The starting design is a nanobody that sits against loops and strands of its target, a STAS domain-containing protein from Oceanospirillales, using all three CDR loops and part of its framework. Every structure and outcome described here comes from computation, not experiment.

Target sequence: MNTVEVTAPGKIALKGAVDVDTAAELEVAGMALIDSQVSPLWEVDLSAVTRADSAALALLLSWMRDAGNKQIGLTFTGFPDELMALAGVCGVDSLLPMA

Starting nanobody: QVQLQESGGGLVQAGGSLRLSCAASGTISGDNNMGWYRQAPGKEREFVATINQGGSTKYADSVKGRFTISRDNAKNTVYLQMNSLKPEDTAVYYCAVIILGIYPEQYWGQGTQVTVSS

Residues are numbered sequentially along each chain, not by an antibody scheme. The target's Gln71 is held by hydrogen bonds from the binder's Asn33 in CDR1 and from several CDR2 residues. The target's Val38, Pro40 and Leu41 form a hydrophobic patch, covered by the binder's framework residues Tyr37, Phe47 and Trp108 and its CDR3 residues Ile98, Pro104 and Gln106. Also in CDR3, Ile102 makes a backbone-to-backbone hydrogen bond with the target's Met98.

Each variant is compared with the parent sequence, meaning the best design up to that point.

## Variant 1: two CDR2 positions

What happens when I51N and K58L make one CDR2 side chain polar and another hydrophobic? Predicted binding is far weaker. In the parent sequence both residues engage the target's Gln71, Ile51 through its backbone and Lys58 by lying against it. The variant cannot be placed reliably on the target, so contacts cannot show which mutation is responsible.

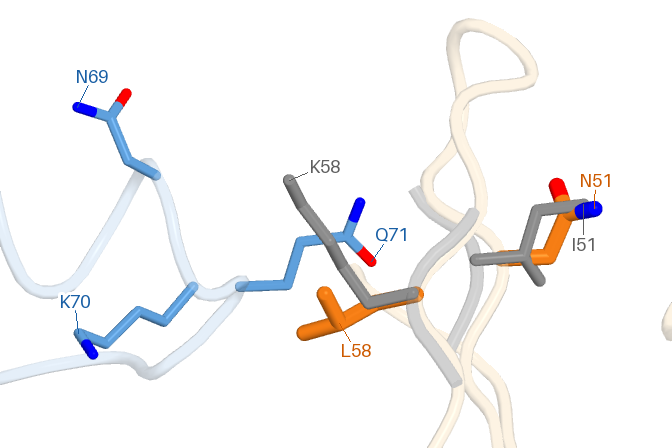
I51N and K58L are overlaid on the parent's pose, with old side chains in gray, new ones in orange and the target's Asn69, Lys70 and Gln71 in blue. Throughout, dashed lines are the polar contacts of just the one model drawn; a bond that most other predictions lack is treated as absent in the text.

## Variant 2: rings in CDR1 and CDR3

How does the design respond to N33F in CDR1 with Y103H in CDR3? The modelled interaction gets stronger, and both mutations are carried forward.

Asn33 bonds to the backbone of the target's Gln71, whereas Phe33 lies across target residues Pro40, Gln71 and Ile72, a largely nonpolar surface that plausibly suits an aromatic ring. Tyr103 only grazes the target's Met98, while His103 forms a hydrogen bond to its backbone. Either mutation, or both, could account for the gain.

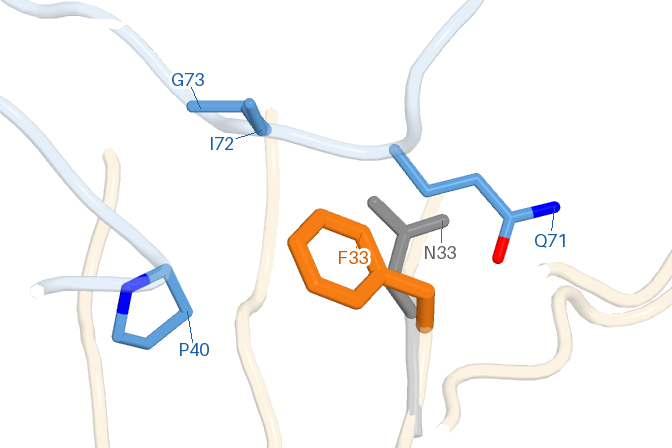
N33F is shown beside the target's Pro40, Gln71 and Ile72.

## Variant 3: glycine and proline in CDR3

What do G101L and P104S do to the interface? They are predicted to impair binding severely, and no dependable binding mode emerges. Gly101 merely brushes the target's Pro97, but Pro104 rests on target residues Leu41, Thr75 and Pro97. Glycine permits unusual backbone angles and proline restricts them, so replacing both may alter the shape of the loop.

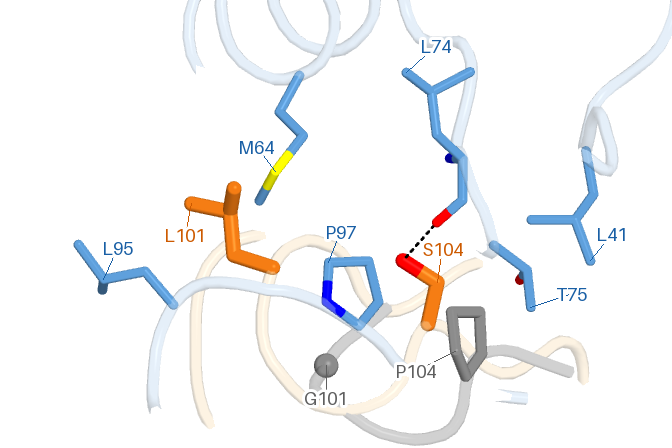
G101L and P104S appear with the target's Leu41, Thr75 and Pro97.

## Variant 4: hydrophobic swaps in CDR3

How do I98M and P104F fare, given that both side chains stay hydrophobic? The variant scores far below the parent sequence. Ile98 covers the target's Pro40, and Pro104 spans the target's Leu41, Thr75 and Pro97. The new complex is too uncertain to read, though a longer chain and a large ring may not fit where compact residues do.

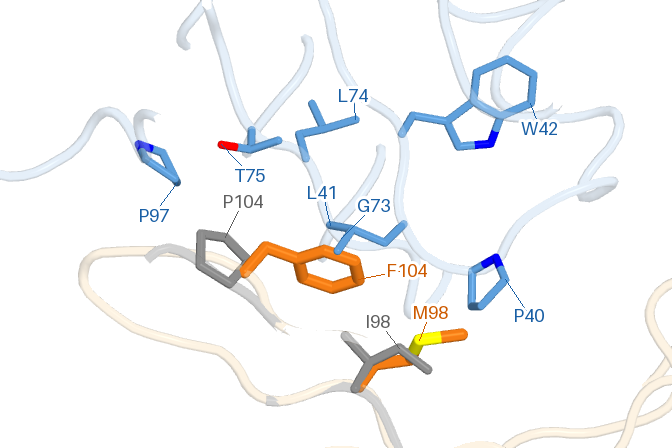
I98M and P104F are superimposed on the parent's pose near the target's Pro40, Leu41, Thr75 and Pro97.

## Variant 5: a charge in CDR3

What follows when I102R replaces a hydrophobic side chain with a charged one? Predicted binding is much stronger, and this variant becomes the parent sequence.

The backbone hydrogen bond to the target's Met98 persists, and Arg102 adds a contact with the target's Ser94. The binder's Tyr37 and Phe47 also regain contacts with the target's Val38 that were lost in variant 2. The Ser94 contact need not be the cause: a branched, hydrophobic isoleucine may simply suit this spot poorly.

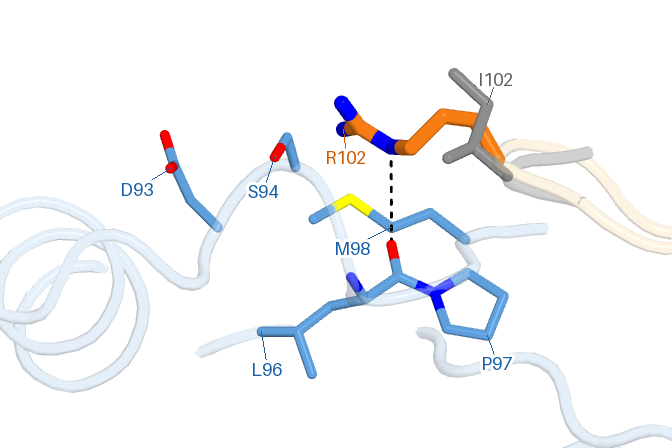
I102R is drawn with the target's Asp93, Ser94 and Met98.

## Variant 6: methionine in CDR1

What results when F33M trades the ring for a flexible hydrophobic chain? The modelled interaction gets weaker. Met33 still touches the target's Gln71 and Ile72 but misses Pro40, which suggests that the shape of phenylalanine helps it cover this surface.

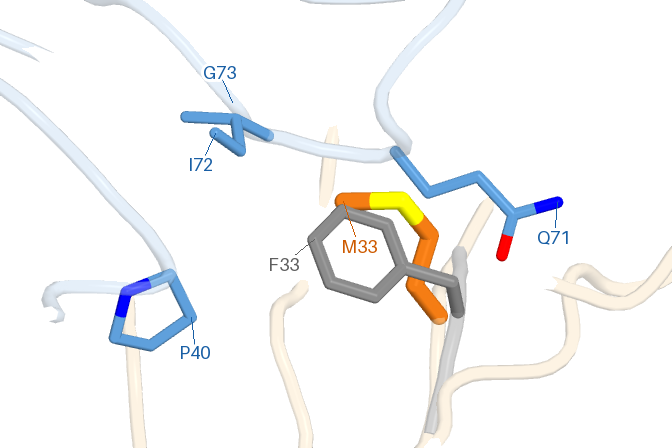
F33M is seen next to the target's Pro40, Gln71 and Ile72.

## Variant 7: arginine in CDR1

And what about F33R at the same position? This mutation is predicted to be strongly deleterious. Arg33 keeps only the contact with the target's Gln71, giving up Pro40 and Ile72, and the binder's Ile51 loses its backbone bond to Gln71. A charged group is probably a poor match for these nonpolar neighbours, and Phe33 stays.

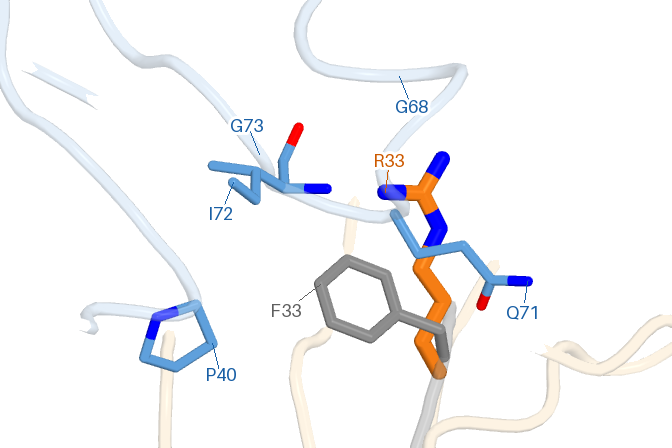
F33R appears with the target's Pro40, Gly68, Gln71 and Ile72.

## Variant 8: aliphatic residues in CDR3

What is the effect of shortening one side chain with I98V and making another nonpolar with Q106L? The pair is predicted to improve binding, and both mutations join the parent sequence.

Beforehand, Ile98 touches the target's Pro40 and Gln106 touches the target's Leu41. Afterwards, Val98 and Leu106 each reach both. A closer hydrophobic fit is the likely explanation, although the two contributions cannot be separated.

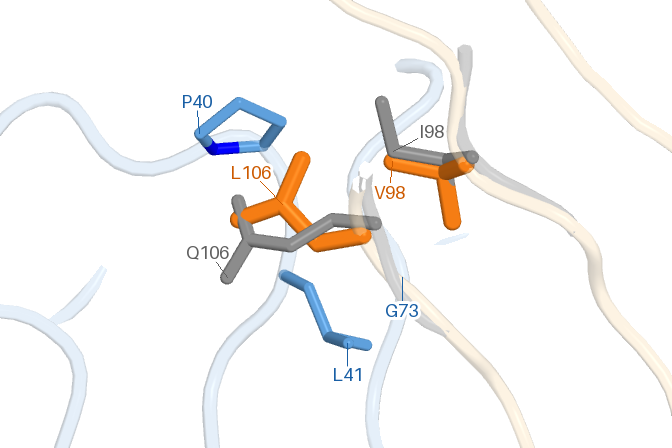
I98V and Q106L are shown with the target's Pro40, Leu41 and Gly73.

## Variant 9: aromatics in CDR3

Where do H103Y and L106W leave the design? It scores far below the parent sequence, with no trustworthy placement on the target. The mutations remove His103, which bonds to the backbone of the target's Met98, and Leu106, which covers the target's Pro40 and Leu41. Because the starting design accommodates Tyr103, the bulky tryptophan is the likelier culprit, but it is not tested alone.

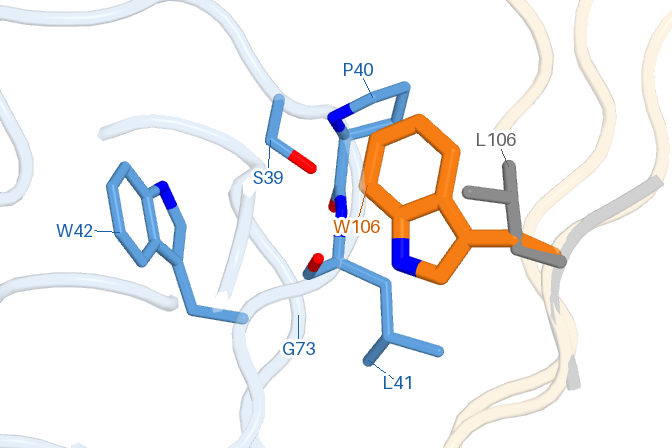
L106W is overlaid on the parent's pose beside the target's Pro40, Leu41 and Trp42.

## Variant 10: CDR2 and CDR3 together

How does T50M in CDR2 combine with R102N in CDR3? Predicted binding is weaker. Met50 touches the target's Pro40 and Gln71 but lacks the hydrogen bond that Thr50 makes to Gln71. Asn102 keeps the backbone bond to the target's Met98 and lets go of Ser94. Elsewhere, the binder's Phe33 loses the target's Pro40, and its Tyr37 and Phe47 lose the target's Val38, so the cost may be spread across the interface.

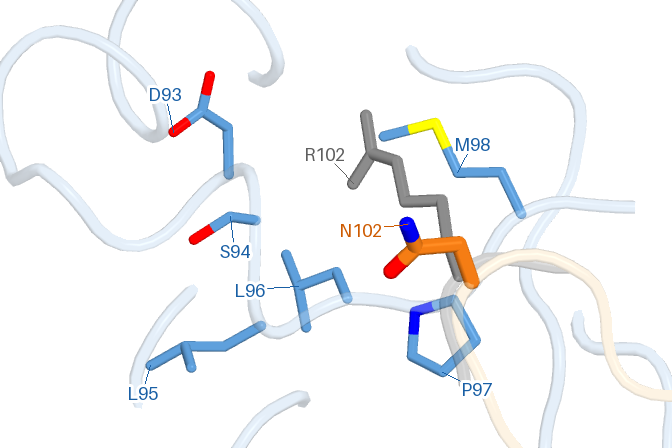
R102N is drawn near the target's Ser94, Pro97 and Met98.

## Variant 11: larger side chains

What if F33W enlarges the CDR1 ring while A96Y adds a ring at the base of CDR3? The modelled interaction gets much weaker, and the nanobody's position becomes uncertain. In the parent sequence, Phe33 already covers the target's Pro40, and Ala96 lies just within reach of it. Two larger residues may overcrowd that space.

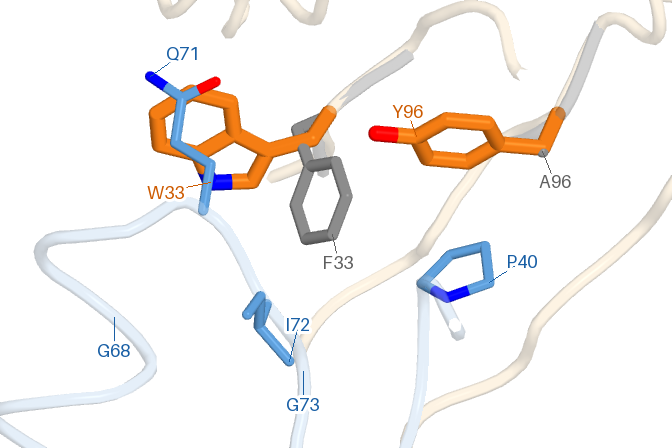
F33W and A96Y are laid over the parent's pose, with the target's Pro40, Gln71 and Ile72.

## Variant 12: glycine at position 102

What happens when R102G removes the side chain altogether? The mutation is predicted to be about neutral, and the parent sequence keeps Arg102. Gly102 loses the contact with the target's Ser94 but retains the backbone bond to Met98. This suggests that the gain in variant 5 owes more to removing isoleucine than to adding arginine.

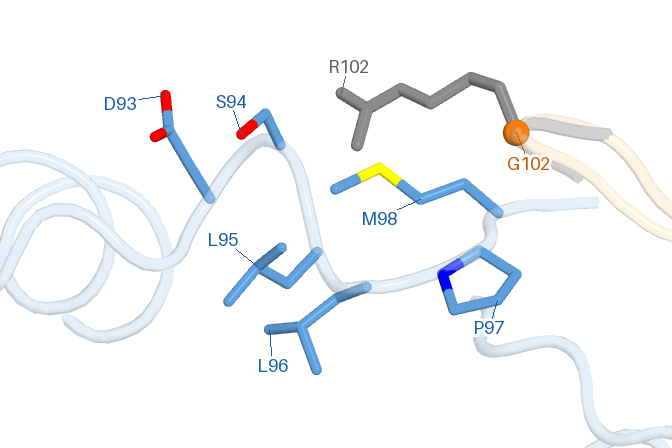
R102G is shown alongside the target's residues Asp93 to Met98.

## Variant 13: a polar swap in CDR2

How does the design fare with S56N? Predicted binding is essentially unchanged, so Ser56 stays. Both residues bond to the target's Gln71 through their backbone, which may explain the tolerance. Nearby, the binder's Thr50 and Ile51 lose their hydrogen bonds to Gln71, while its Asn52 gains one.

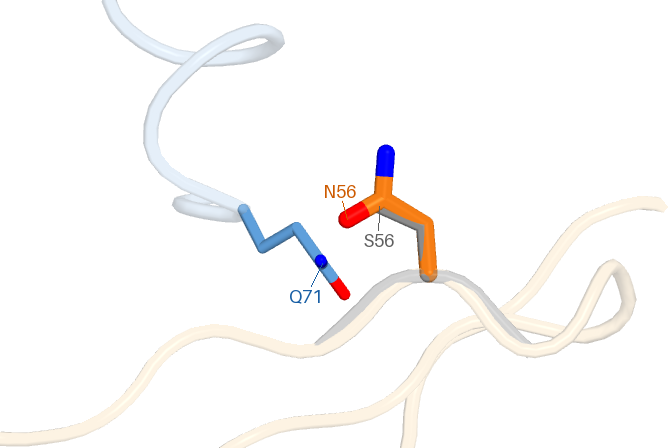
S56N is seen beside the target's Gln71.

## Variant 14: tryptophans in CDR3

What comes of introducing V98W and P104W together? They are predicted to be highly deleterious.

Trp98 keeps the target's Pro40, loses Leu41 and bonds to the backbone of Gln71. Trp104 retains the target's Leu41 and Pro97, adds Gly73 and Leu74, and bonds through its own backbone to Thr75. However, the binder's Phe33 loses the target's Pro40 and Ile72, and His103 loses its bond to the target's Met98. The large rings seem to make their contacts at the expense of more useful ones.

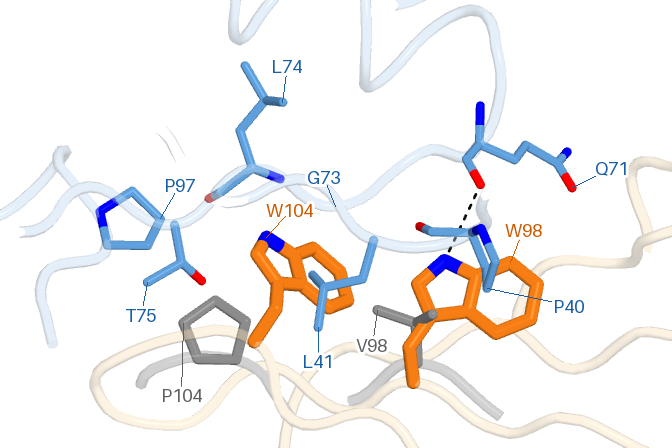
V98W and P104W appear with the target's Pro40, Leu41, Gln71, Thr75 and Pro97.

## Variant 15: positions 101 and 106

How does CDR3 take G101V paired with L106W? Predicted binding is far weaker, and the complex has no reliable arrangement. Gly101 has only a glancing contact with the target's Pro97, whereas Leu106 sits on the target's Pro40 and Leu41. The result echoes variant 9, which shares L106W, and variant 3, which also replaces Gly101, so either mutation could be responsible.

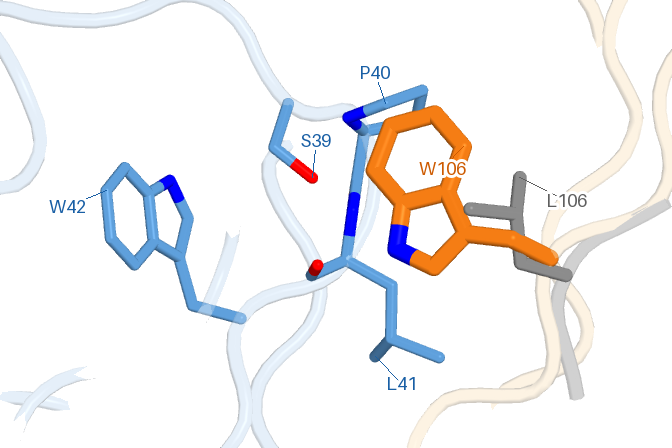
L106W is superimposed on the parent's pose next to the target's residues Ser39 to Trp42.

## Variant 16: branched side chains

What happens when V98T adds a hydroxyl to CDR3 and R102I restores isoleucine? The variant scores far below the parent sequence.

Thr98 keeps the target's Leu41 but loses Pro40. Ile102 retains the backbone bond to the target's Met98 without reaching Ser94. The binder's Phe33 also slips off the target's Pro40, and its Tyr37 and Phe47 leave the target's Val38. Reversing the mutation from variant 5 probably explains some of the drop, and a polar group on the hydrophobic patch may add to it.

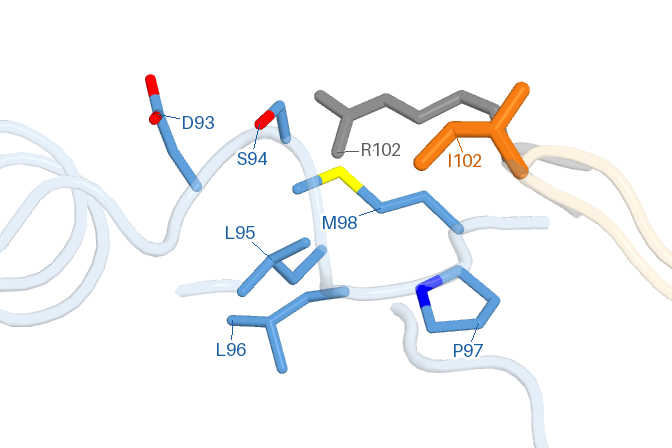
R102I is drawn with the target's Ser94, Pro97 and Met98.

## Variant 17: hydroxyl groups in CDR3

How do L100Y and P104S act in combination? They are predicted to impair binding greatly. Tyr100 settles against the target's Gly73, which Leu100 hardly reaches, but Ser104 keeps only the target's Leu41, losing Thr75 and Pro97. Every variant that replaces Pro104 fares badly, which points to a need for its compact, rigid ring, although each also carries a second mutation.

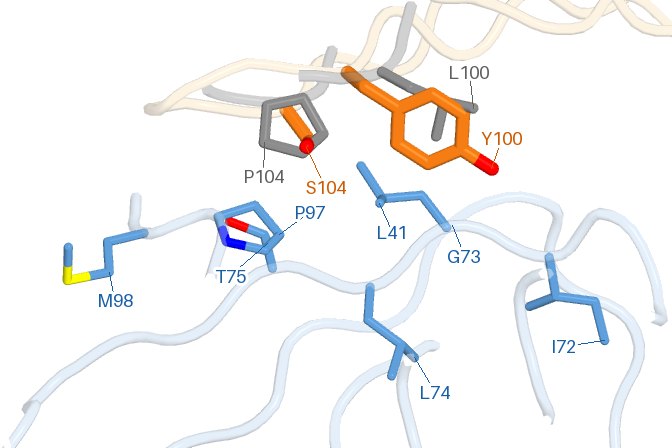
L100Y and P104S are shown near the target's Leu41, Gly73, Thr75 and Pro97.

## Variant 18: two CDR3 leucines

What follows when L100G and L106R each replace a leucine? The modelled interaction gets weaker. Leu100 only skims the target's Gly73, and Gly100 has no consistent contact. Arg106 touches the target's Pro40 and Leu41 as Leu106 does, so the contacts do not explain the loss. A charge beside the hydrophobic patch or a more flexible loop could contribute.

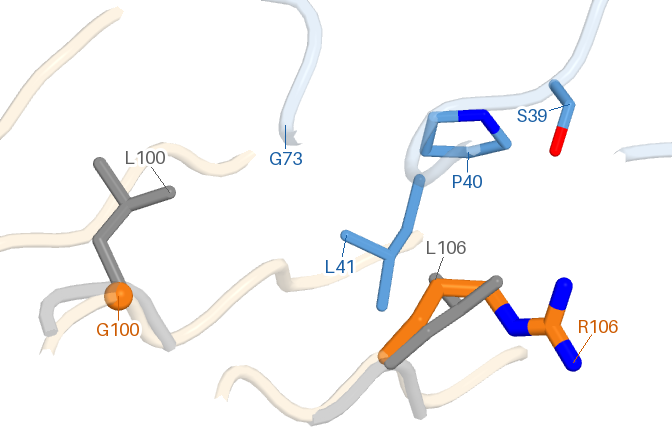
L100G and L106R appear with the target's Pro40, Leu41 and Gly73.

## The final design

The best design overall is variant 8, which carries N33F, I98V, I102R, Y103H and Q106L. It scores far above the starting design, and its interface is predicted with confidence.

Final nanobody: QVQLQESGGGLVQAGGSLRLSCAASGTISGDNFMGWYRQAPGKEREFVATINQGGSTKYADSVKGRFTISRDNAKNTVYLQMNSLKPEDTAVYYCAVVILGRHPELYWGQGTQVTVSS

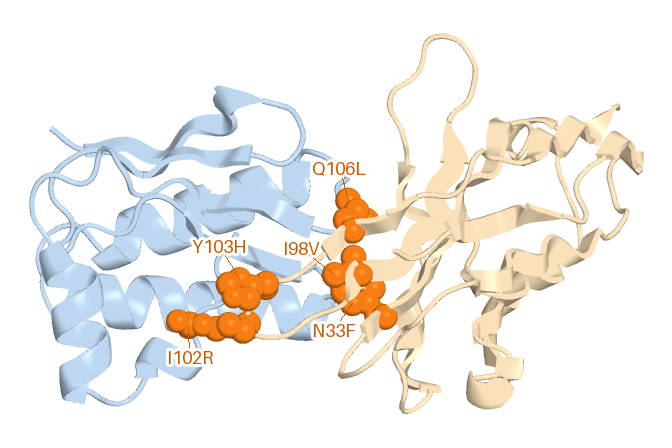
The whole final complex is shown with the target in pale blue, the binder in pale orange and the side chains that differ from the start as orange spheres.

## What this target wants from a binder

The predictions favor hydrophobic side chains of fitting size over the target's Val38, Pro40 and Leu41. On the binder, these are Val98 and Leu106, joined by framework residues Tyr37, Phe47 and Trp108. Phe33 links this patch to the target's Gln71 and Ile72 and scores above both methionine and arginine, while Pro104 links it to the target's Thr75 and Pro97.

The favored designs also keep two sets of hydrogen bonds. The binder's Thr50 and the backbones of Ile51 and Ser56 hold the target's Gln71, with the binder's Lys58 alongside. The binder's His103 and the backbone of position 102 hold the backbone of the target's Met98. At position 102, arginine and glycine score about equally, and isoleucine is disfavored.

The predictions argue against arginine at binder position 33. More tentatively, because these mutations come in pairs, they argue against replacing Gly101 or Pro104, placing polar or charged groups at 98 or 106, and adding bulkier rings at 33, 96, 98, 104 or 106.